Interviewer: The target is a glutaredoxin domain-containing protein from Chlamydomonadales: MALRQALPRQARPAQTRTLAAPALRQPVRSRQAAVRVKAVAEMSPDLKQSIDELINANKIVVFMKGTRQFPQCGFSNTVVQILNVMEVPYETVNILADDRLRSGMKEYSQWPTFPQVYINGEFFGGCDIMIETYQSGELKEQLEIALNS

The starting design is a 94-residue minibinder: MKIKDMEYFLGYLEVSFYDDDDDDYSKNQAHSRQKGDSVDILLIYKNALKSFRVKDGKVEAEPIGGKPFEYTEEDEKIVLEIYKIFKEWVKEQQ

In silico complex, binder last:
Amino acid sequence: MALRQALPRQARPAQTRTLAAPALRQPVRSRQAAVRVKAVAEMSPDLKQSIDELINANKIVVFMKGTRQFPQCGFSNTVVQILNVMEVPYETVNILADDRLRSGMKEYSQWPTFPQVYINGEFFGGCDIMIETYQSGELKEQLEIALNS
Amino acid sequence: MKIKDMEYFLGYLEVSFYDDDDDDYSKNQAHSRQKGDSVDILLIYKNALKSFRVKDGKVEAEPIGGKPFEYTEEDEKIVLEIYKIFKEWVKEQQ
């Protein structure tokens, strides 16, 4: 069997990436709350509180279709596979198990699709952002900052 | 390889496929995006995730986060097939 190795490329200046780490958004809850005056009528205060508690109690949370053992769509599977390769602890929530949760997370994040990844209590992105930042190396930097904070 | 499903979403073409051994328990898939004059391909095959770039028909792999990884001739064959599928898909959008 012929094996090929992906060789390390020249290291990028780390200093430009330091600025990217502070660019993690301020918590967007106040804007989400303002936009969601109408959505609060659909999302119960108990559900919102449960989501707030979960994403603030765990460094990395993925709201996804299916479970980490049995992802139910390719996008959810991809996010799990990326996090597994990164060897970081993360929690998953299967939004197919509860339609109120599925609808509520769309309002909570202001993002209409799944998966949805939260890092350090803030919405980070979906599958496209996870692929993009994984391939660029930015995800590694963001996860290291979050896990060491 | 045999294509199971294709979906374009948020700038990526996702291709799900069966491998030659056809294992329904494996989620084999690739995500492709045009990046300048190259195509970035994230491959999930036989429970291993690997990242590739195809430029001028040549497969290149770069370590992610400075960590080297190994890939096989079979991986490279699949990536080239995914690349051809992506290019044909792009032509069909015109």

Where do they meet?

Designer: The binder's strands lie against the target's helices, around Gly74, Phe75, Asn77, Thr78, Gln81 and Ile82 in one stretch and Asp128, Ile131, Tyr134 and Gln135 in another. All structures and binding effects here are computed, and only experiments could confirm them. Each mutant is compared with the reference, the best design so far.

Interviewer: What does F9I do in the binder's first strand?

Designer: Predicted affinity decreases. Phe9 rests against the target's Phe75 and Thr113, while isoleucine reaches only Phe75. The binder shifts and its Glu7 leaves Phe75, so the cost may come from that wider rearrangement.

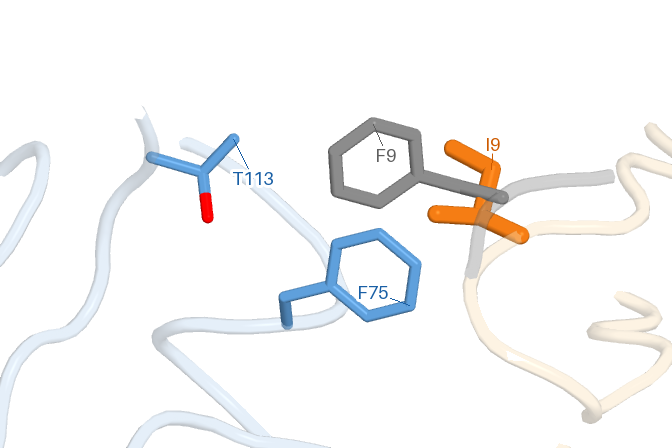
F9I beside target Phe75 and Thr113, with the old side chain gray, the new one orange and target residues blue. Here and below, any dashes link polar atoms that lie close in one sampled model; the text follows the consensus of the predictions, so the two can differ.

Interviewer: And L49H together with E70F?

Designer: That brings a large predicted loss, with no reliable binding arrangement. Leu49, in the fifth strand, sat against the target's Gln81, Ile82 and Tyr134, whereas binder Glu70 had no stable contact. Polar histidine may suit that largely hydrophobic patch poorly, but either replacement could be responsible.

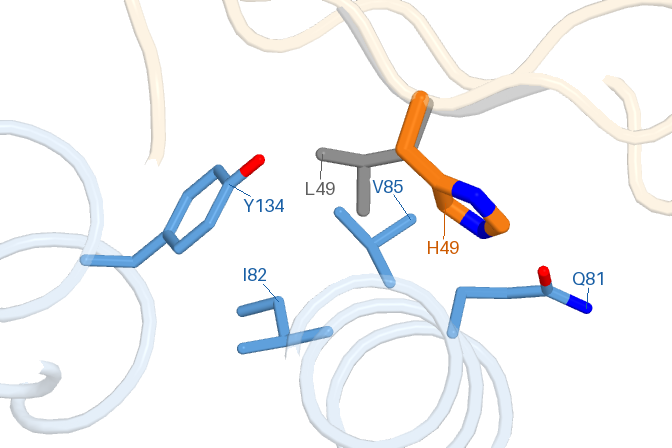
L49H laid onto the earlier pose, near target Gln81, Ile82, Val85 and Tyr134.

Interviewer: What about K27L with H31M?

Designer: The mutant is superior by the score and becomes the reference. Loop residue 27 touches the target's Asn77 either way. In the third strand, methionine gives up histidine's contact and hydrogen bond with target Thr78 but stays against Phe75 and Ile131, which plausibly prefer a flexible, nonpolar neighbor. The binder's Gly65 also gains a backbone hydrogen bond with target Gln135. The credit can't be divided between the replacements.

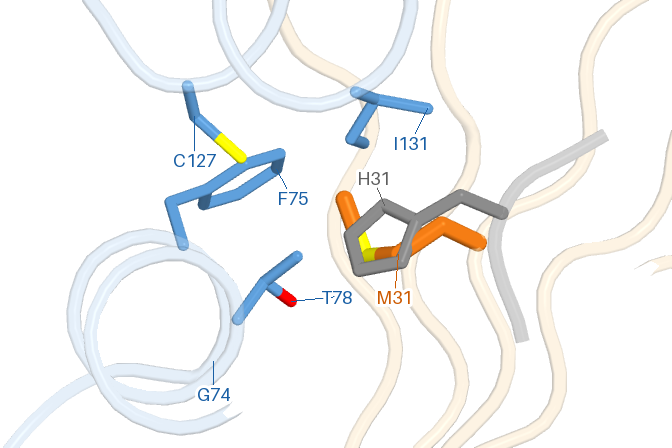
H31M among target Gly74, Phe75, Thr78, Cys127 and Ile131.

Interviewer: How does L49I fare?

Designer: Predicted affinity increases, and Ile49 is carried forward. In the reference, leucine touches the target's Ile82, Val85 and Tyr134. Isoleucine keeps those and adds Gln81. Both side chains are hydrophobic and equal in size, so branching nearer the backbone probably fits this surface better.

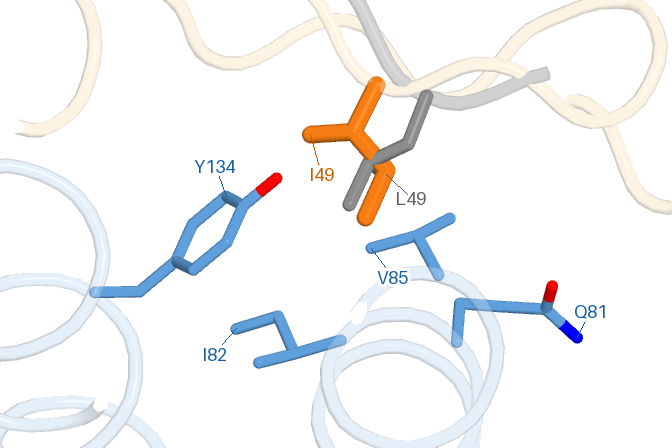
L49I with target Gln81, Ile82, Val85 and Tyr134.

Interviewer: And L42V, in the fourth strand?

Designer: Predicted affinity decreases sharply. Leucine lies against the target's Ile131 and Gln135, which the shorter valine only grazes, suggesting that reach matters here. The binder also moves, bringing its Arg53 near the target's Arg9, a potentially repulsive pairing.

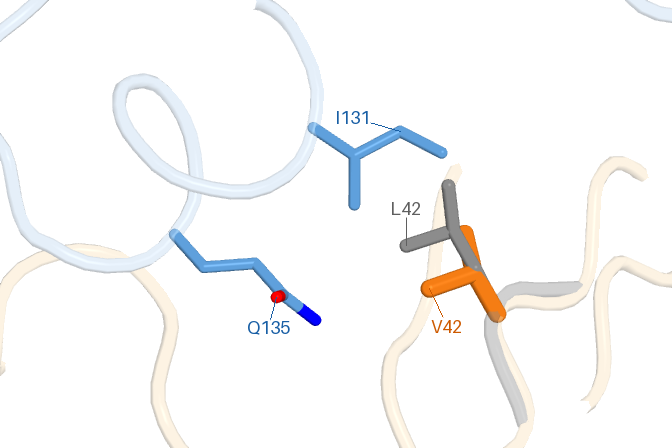
L42V near target Ile131 and Gln135, with the old binder laid onto the new pose.

Interviewer: What happens with Q29Y?

Designer: It is far inferior by the score, and the complex has no dependable pose. Gln29, in the third strand, hydrogen-bonded to the target's Asn77, Thr78 and Gly74 backbone. A bulky ring probably cannot fit there or reproduce the amide's bonding.

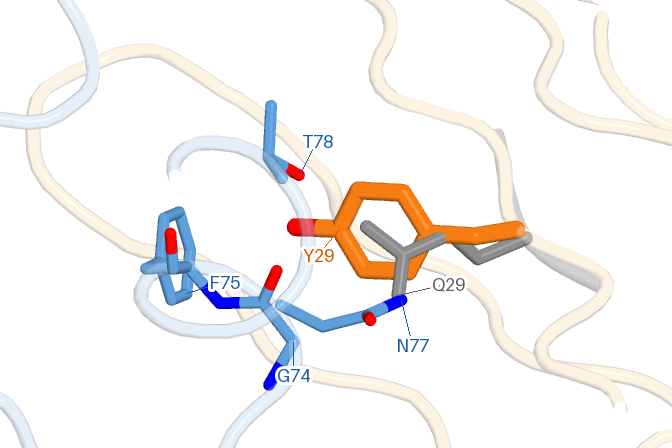
Q29Y laid onto the earlier pose, near target Gly74, Phe75, Asn77 and Thr78.

Interviewer: What about E14S, in the second strand?

Designer: It gives a predicted gain and joins the reference. Glutamate lay against the target's Gly74 and Phe75, while serine touches only Phe75. The binder resettles: its Leu27 makes a backbone hydrogen bond to Asn77 and its Met31 reaches Thr78, although Gln29 loses its bonds to Gly74 and Thr78. A smaller side chain may make room for this arrangement.

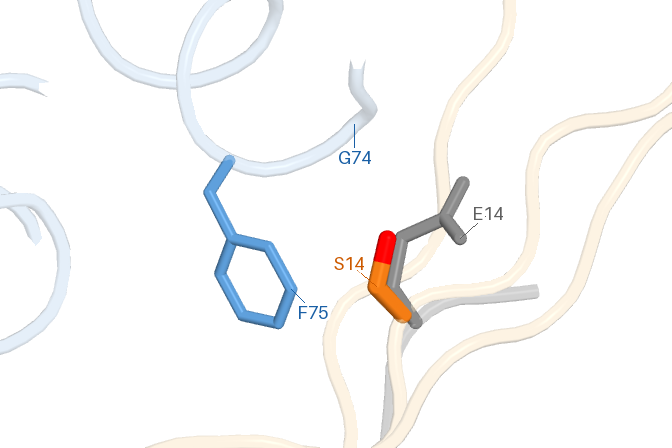
E14S beside target Gly74 and Phe75.

Interviewer: Suppose L27K is combined with S51A?

Designer: Predicted affinity is essentially unchanged, so the reference stays. Lysine retains leucine's contact with target Pro71 and backbone bond to Asn77, adding a contact with Gln81 and a hydrogen bond to the Gln69 backbone. In the fifth strand, alanine touches target Gln135 but lacks serine's hydrogen bond to it. The pose shifts, and the effects could cancel or both be small.

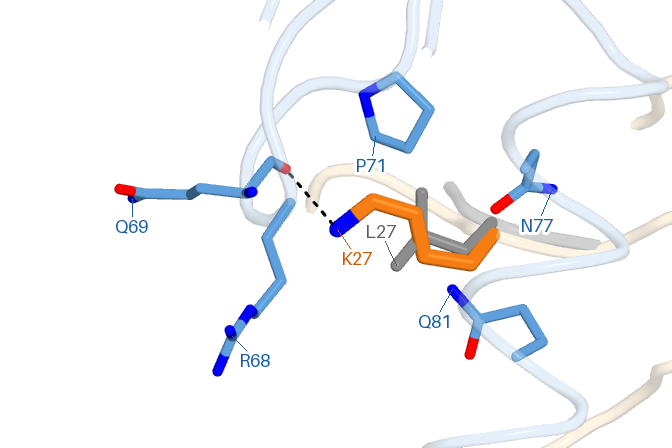
L27K near target Arg68, Gln69, Pro71, Asn77 and Gln81, with the old binder laid onto the new pose.

Interviewer: And E7R with S14V?

Designer: The predicted loss is large, and no pose can be trusted. Both original residues touched the target's Phe75. Arginine reverses a charge in the first strand and valine adds branched bulk in the second, so either could disturb packing around that ring.

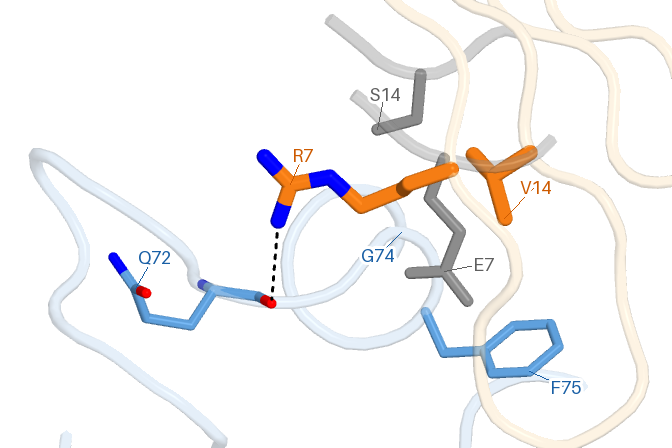
E7R and S14V near target Gln72, Gly74 and Phe75.

Interviewer: What does L10F with L42V give?

Designer: This mutant is inferior by the score. Loop residue 10 trades the target's Asp128 for Trp111, and Val42 keeps Gln135 but loses Ile131. The binder shifts, and its Arg33 forms a salt bridge with target Glu132. Shortening residue 42 is again a suspect, while phenylalanine's own effect remains unknown.

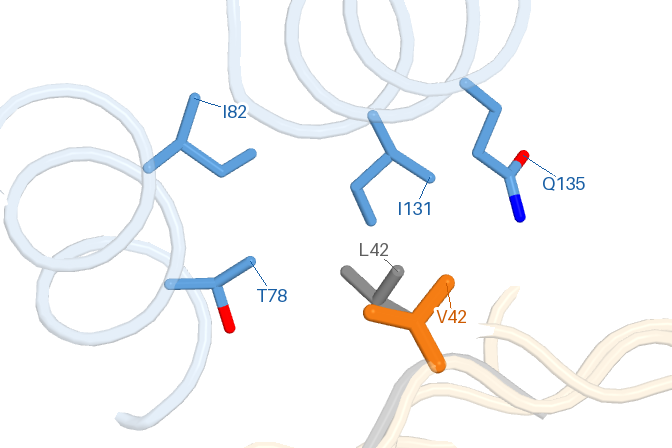
L42V with target Thr78, Ile82, Ile131 and Gln135.

Interviewer: How about S14L?

Designer: Predicted affinity decreases steeply. Leucine touches target Gly74 as well as Phe75, and the binder moves. Its Gln29 regains bonds to Gly74 and Thr78, but Leu27 loses Pro71 and its Asn77 bond, and Met31 leaves Thr78. This largely undoes the arrangement seen with serine, presumably because leucine takes more room.

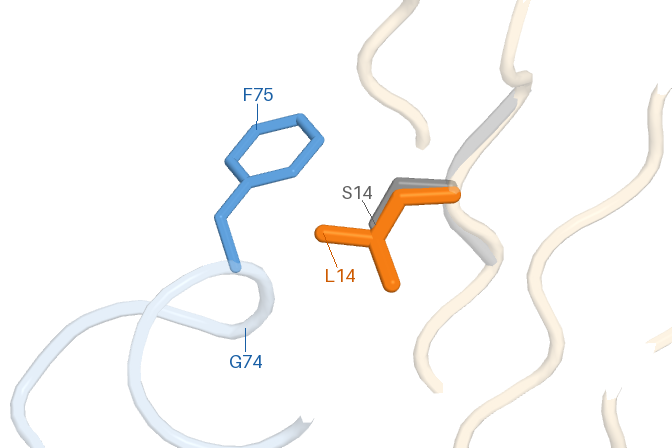
S14L near target Gly74 and Phe75, with the old binder laid onto the new pose.

Interviewer: And E7M?

Designer: It is level by the score and isn't kept. Methionine rests on the target's Phe75 as glutamate did, so the negative charge seems dispensable. The salt bridge from binder Arg33 to target Glu132 appears, without evident benefit.

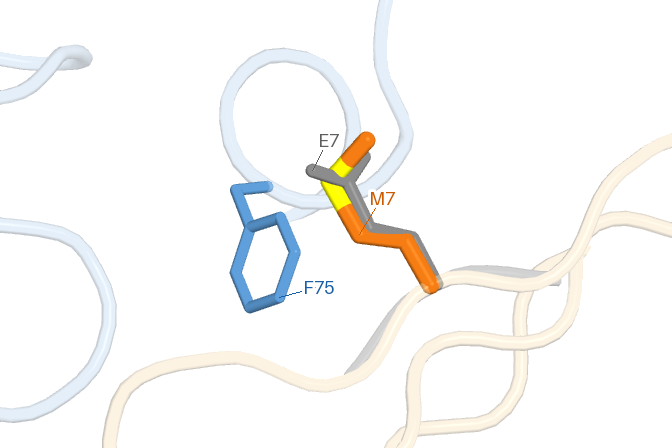
E7M beside target Phe75.

Interviewer: What comes of S14Y with N28Q?

Designer: A large predicted loss. Tyrosine touches target Gly74 as well as Phe75, and the shifted binder loses Leu27's hold on Pro71 and Asn77. Loop residue 28 goes from brushing target Asn77 to no lasting contact. The resemblance to S14L points to bulk at 14, though N28Q may contribute.

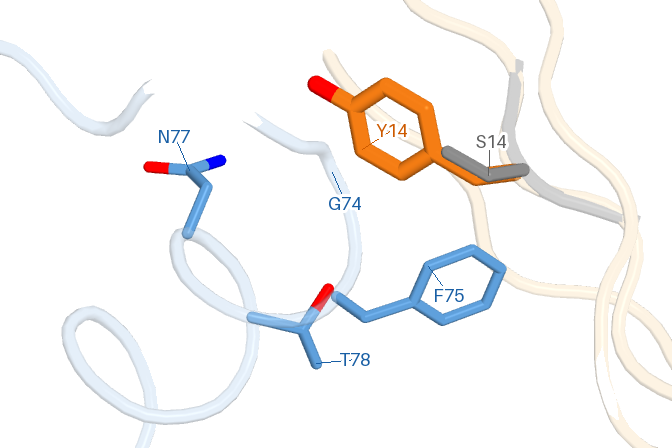
S14Y near target Gly74, Phe75, Asn77 and Thr78, with the old binder laid onto the new pose.

Interviewer: What about the loop replacements L27H and I64S?

Designer: Together they are inferior by the score. Histidine keeps the backbone bond to target Asn77 but exchanges Pro71 for Gln81 as the pose shifts. Serine gives up isoleucine's packing against target Tyr134 and hardly reaches Gln135. Both remove a nonpolar contact, and either might explain the result.

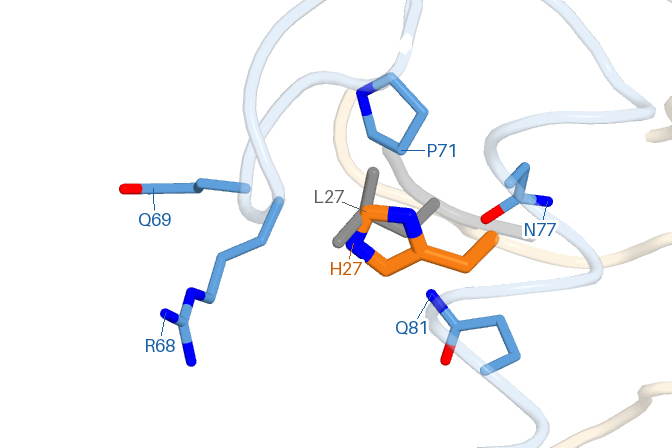
L27H with target Arg68, Gln69, Pro71, Asn77 and Gln81.

Interviewer: And S51D?

Designer: Predicted affinity holds steady, as does the reference. Aspartate hydrogen-bonds to the target's Gln135, like serine, and also packs against it, while binder Leu42 loses that contact in the shifted pose. The position apparently tolerates a charge.

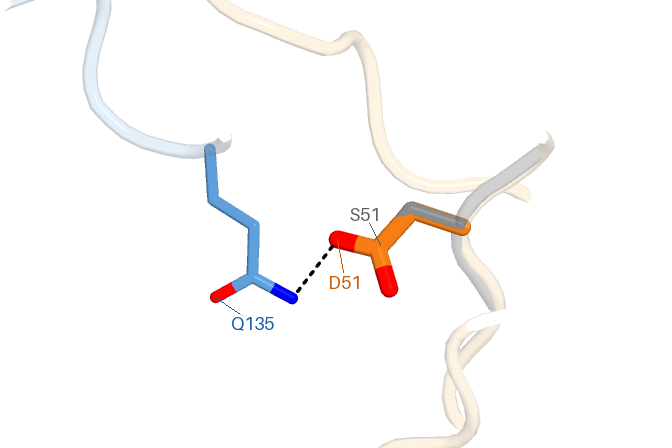
S51D near target Gln135, with the old binder laid onto the new pose.

Interviewer: How does F9V compare?

Designer: There is no clear predicted change, so Phe9 stays. Valine keeps the target's Phe75 and loses Thr113, as isoleucine did, which suggests Thr113 isn't essential. These contacts don't explain the different outcomes, though the references differ and only isoleucine shifted the pose.

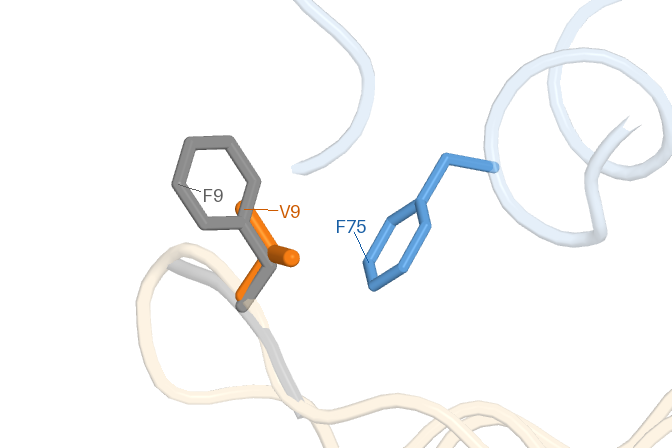
F9V near target Phe75, with the old binder laid onto the new pose.

Interviewer: And Q29E with I64V?

Designer: That pair is much inferior by the score. Glutamate keeps the target's Gly74 and Asn77 and adds a hydrogen bond to Thr78, while valine still touches Tyr134. Binder Leu27 loses its backbone bond to Asn77. Confining a charge at the interface may be costly, but the contacts don't fully explain the drop, and neither replacement is isolated.

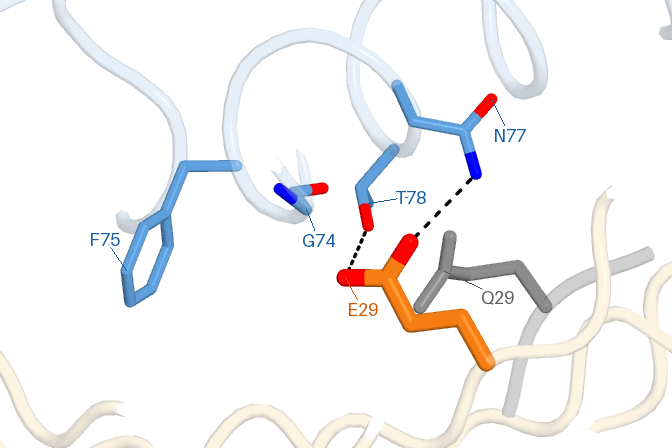
Q29E with target Gly74, Phe75, Asn77 and Thr78.

Interviewer: Which design is best overall?

Designer: The one carrying E14S, K27L, H31M and L49I: MKIKDMEYFLGYLSVSFYDDDDDDYSLNQAMSRQKGDSVDILLIYKNAIKSFRVKDGKVEAEPIGGKPFEYTEEDEKIVLEIYKIFKEWVKEQQ

It is far superior to the start by the score, and its interface is confidently predicted, although binder Lys67 sits near the like-charged target Lys140.

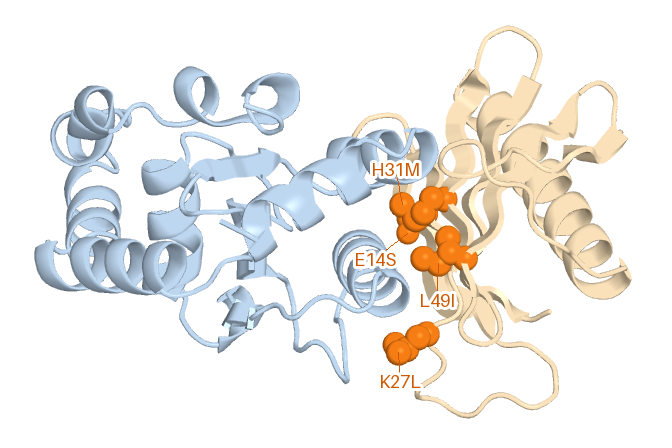
The final complex, with the target pale blue, the binder pale orange and side chains that differ from the start as orange spheres.

Interviewer: So what does this target want from a binder?

Designer: The predictions favor well-fitted nonpolar side chains along its helices: isoleucine at binder position 49 against Ile82, Val85 and Tyr134, and leucine at 42, long enough to reach Ile131 and Gln135. Met31 over Phe75 and Ile131, Leu27 beside Pro71 and Ile64 on Tyr134 fit that picture, though their evidence comes from paired replacements.

Near the target's Gly74 and Asn77, they favor a small serine at binder position 14 and a neutral, hydrogen-bonding glutamine at 29. Positions 7 and 51 tolerate some replacements, and position 9 accepts valine, though isoleucine fared worse.

They argue against bulk at 14, a large ring at 29 and shortening at 42, and more tentatively against a charge at 29 or polar residues at 49 and 64. An extra contact or salt bridge is no guarantee of a predicted gain, especially when the binder must shift to make it.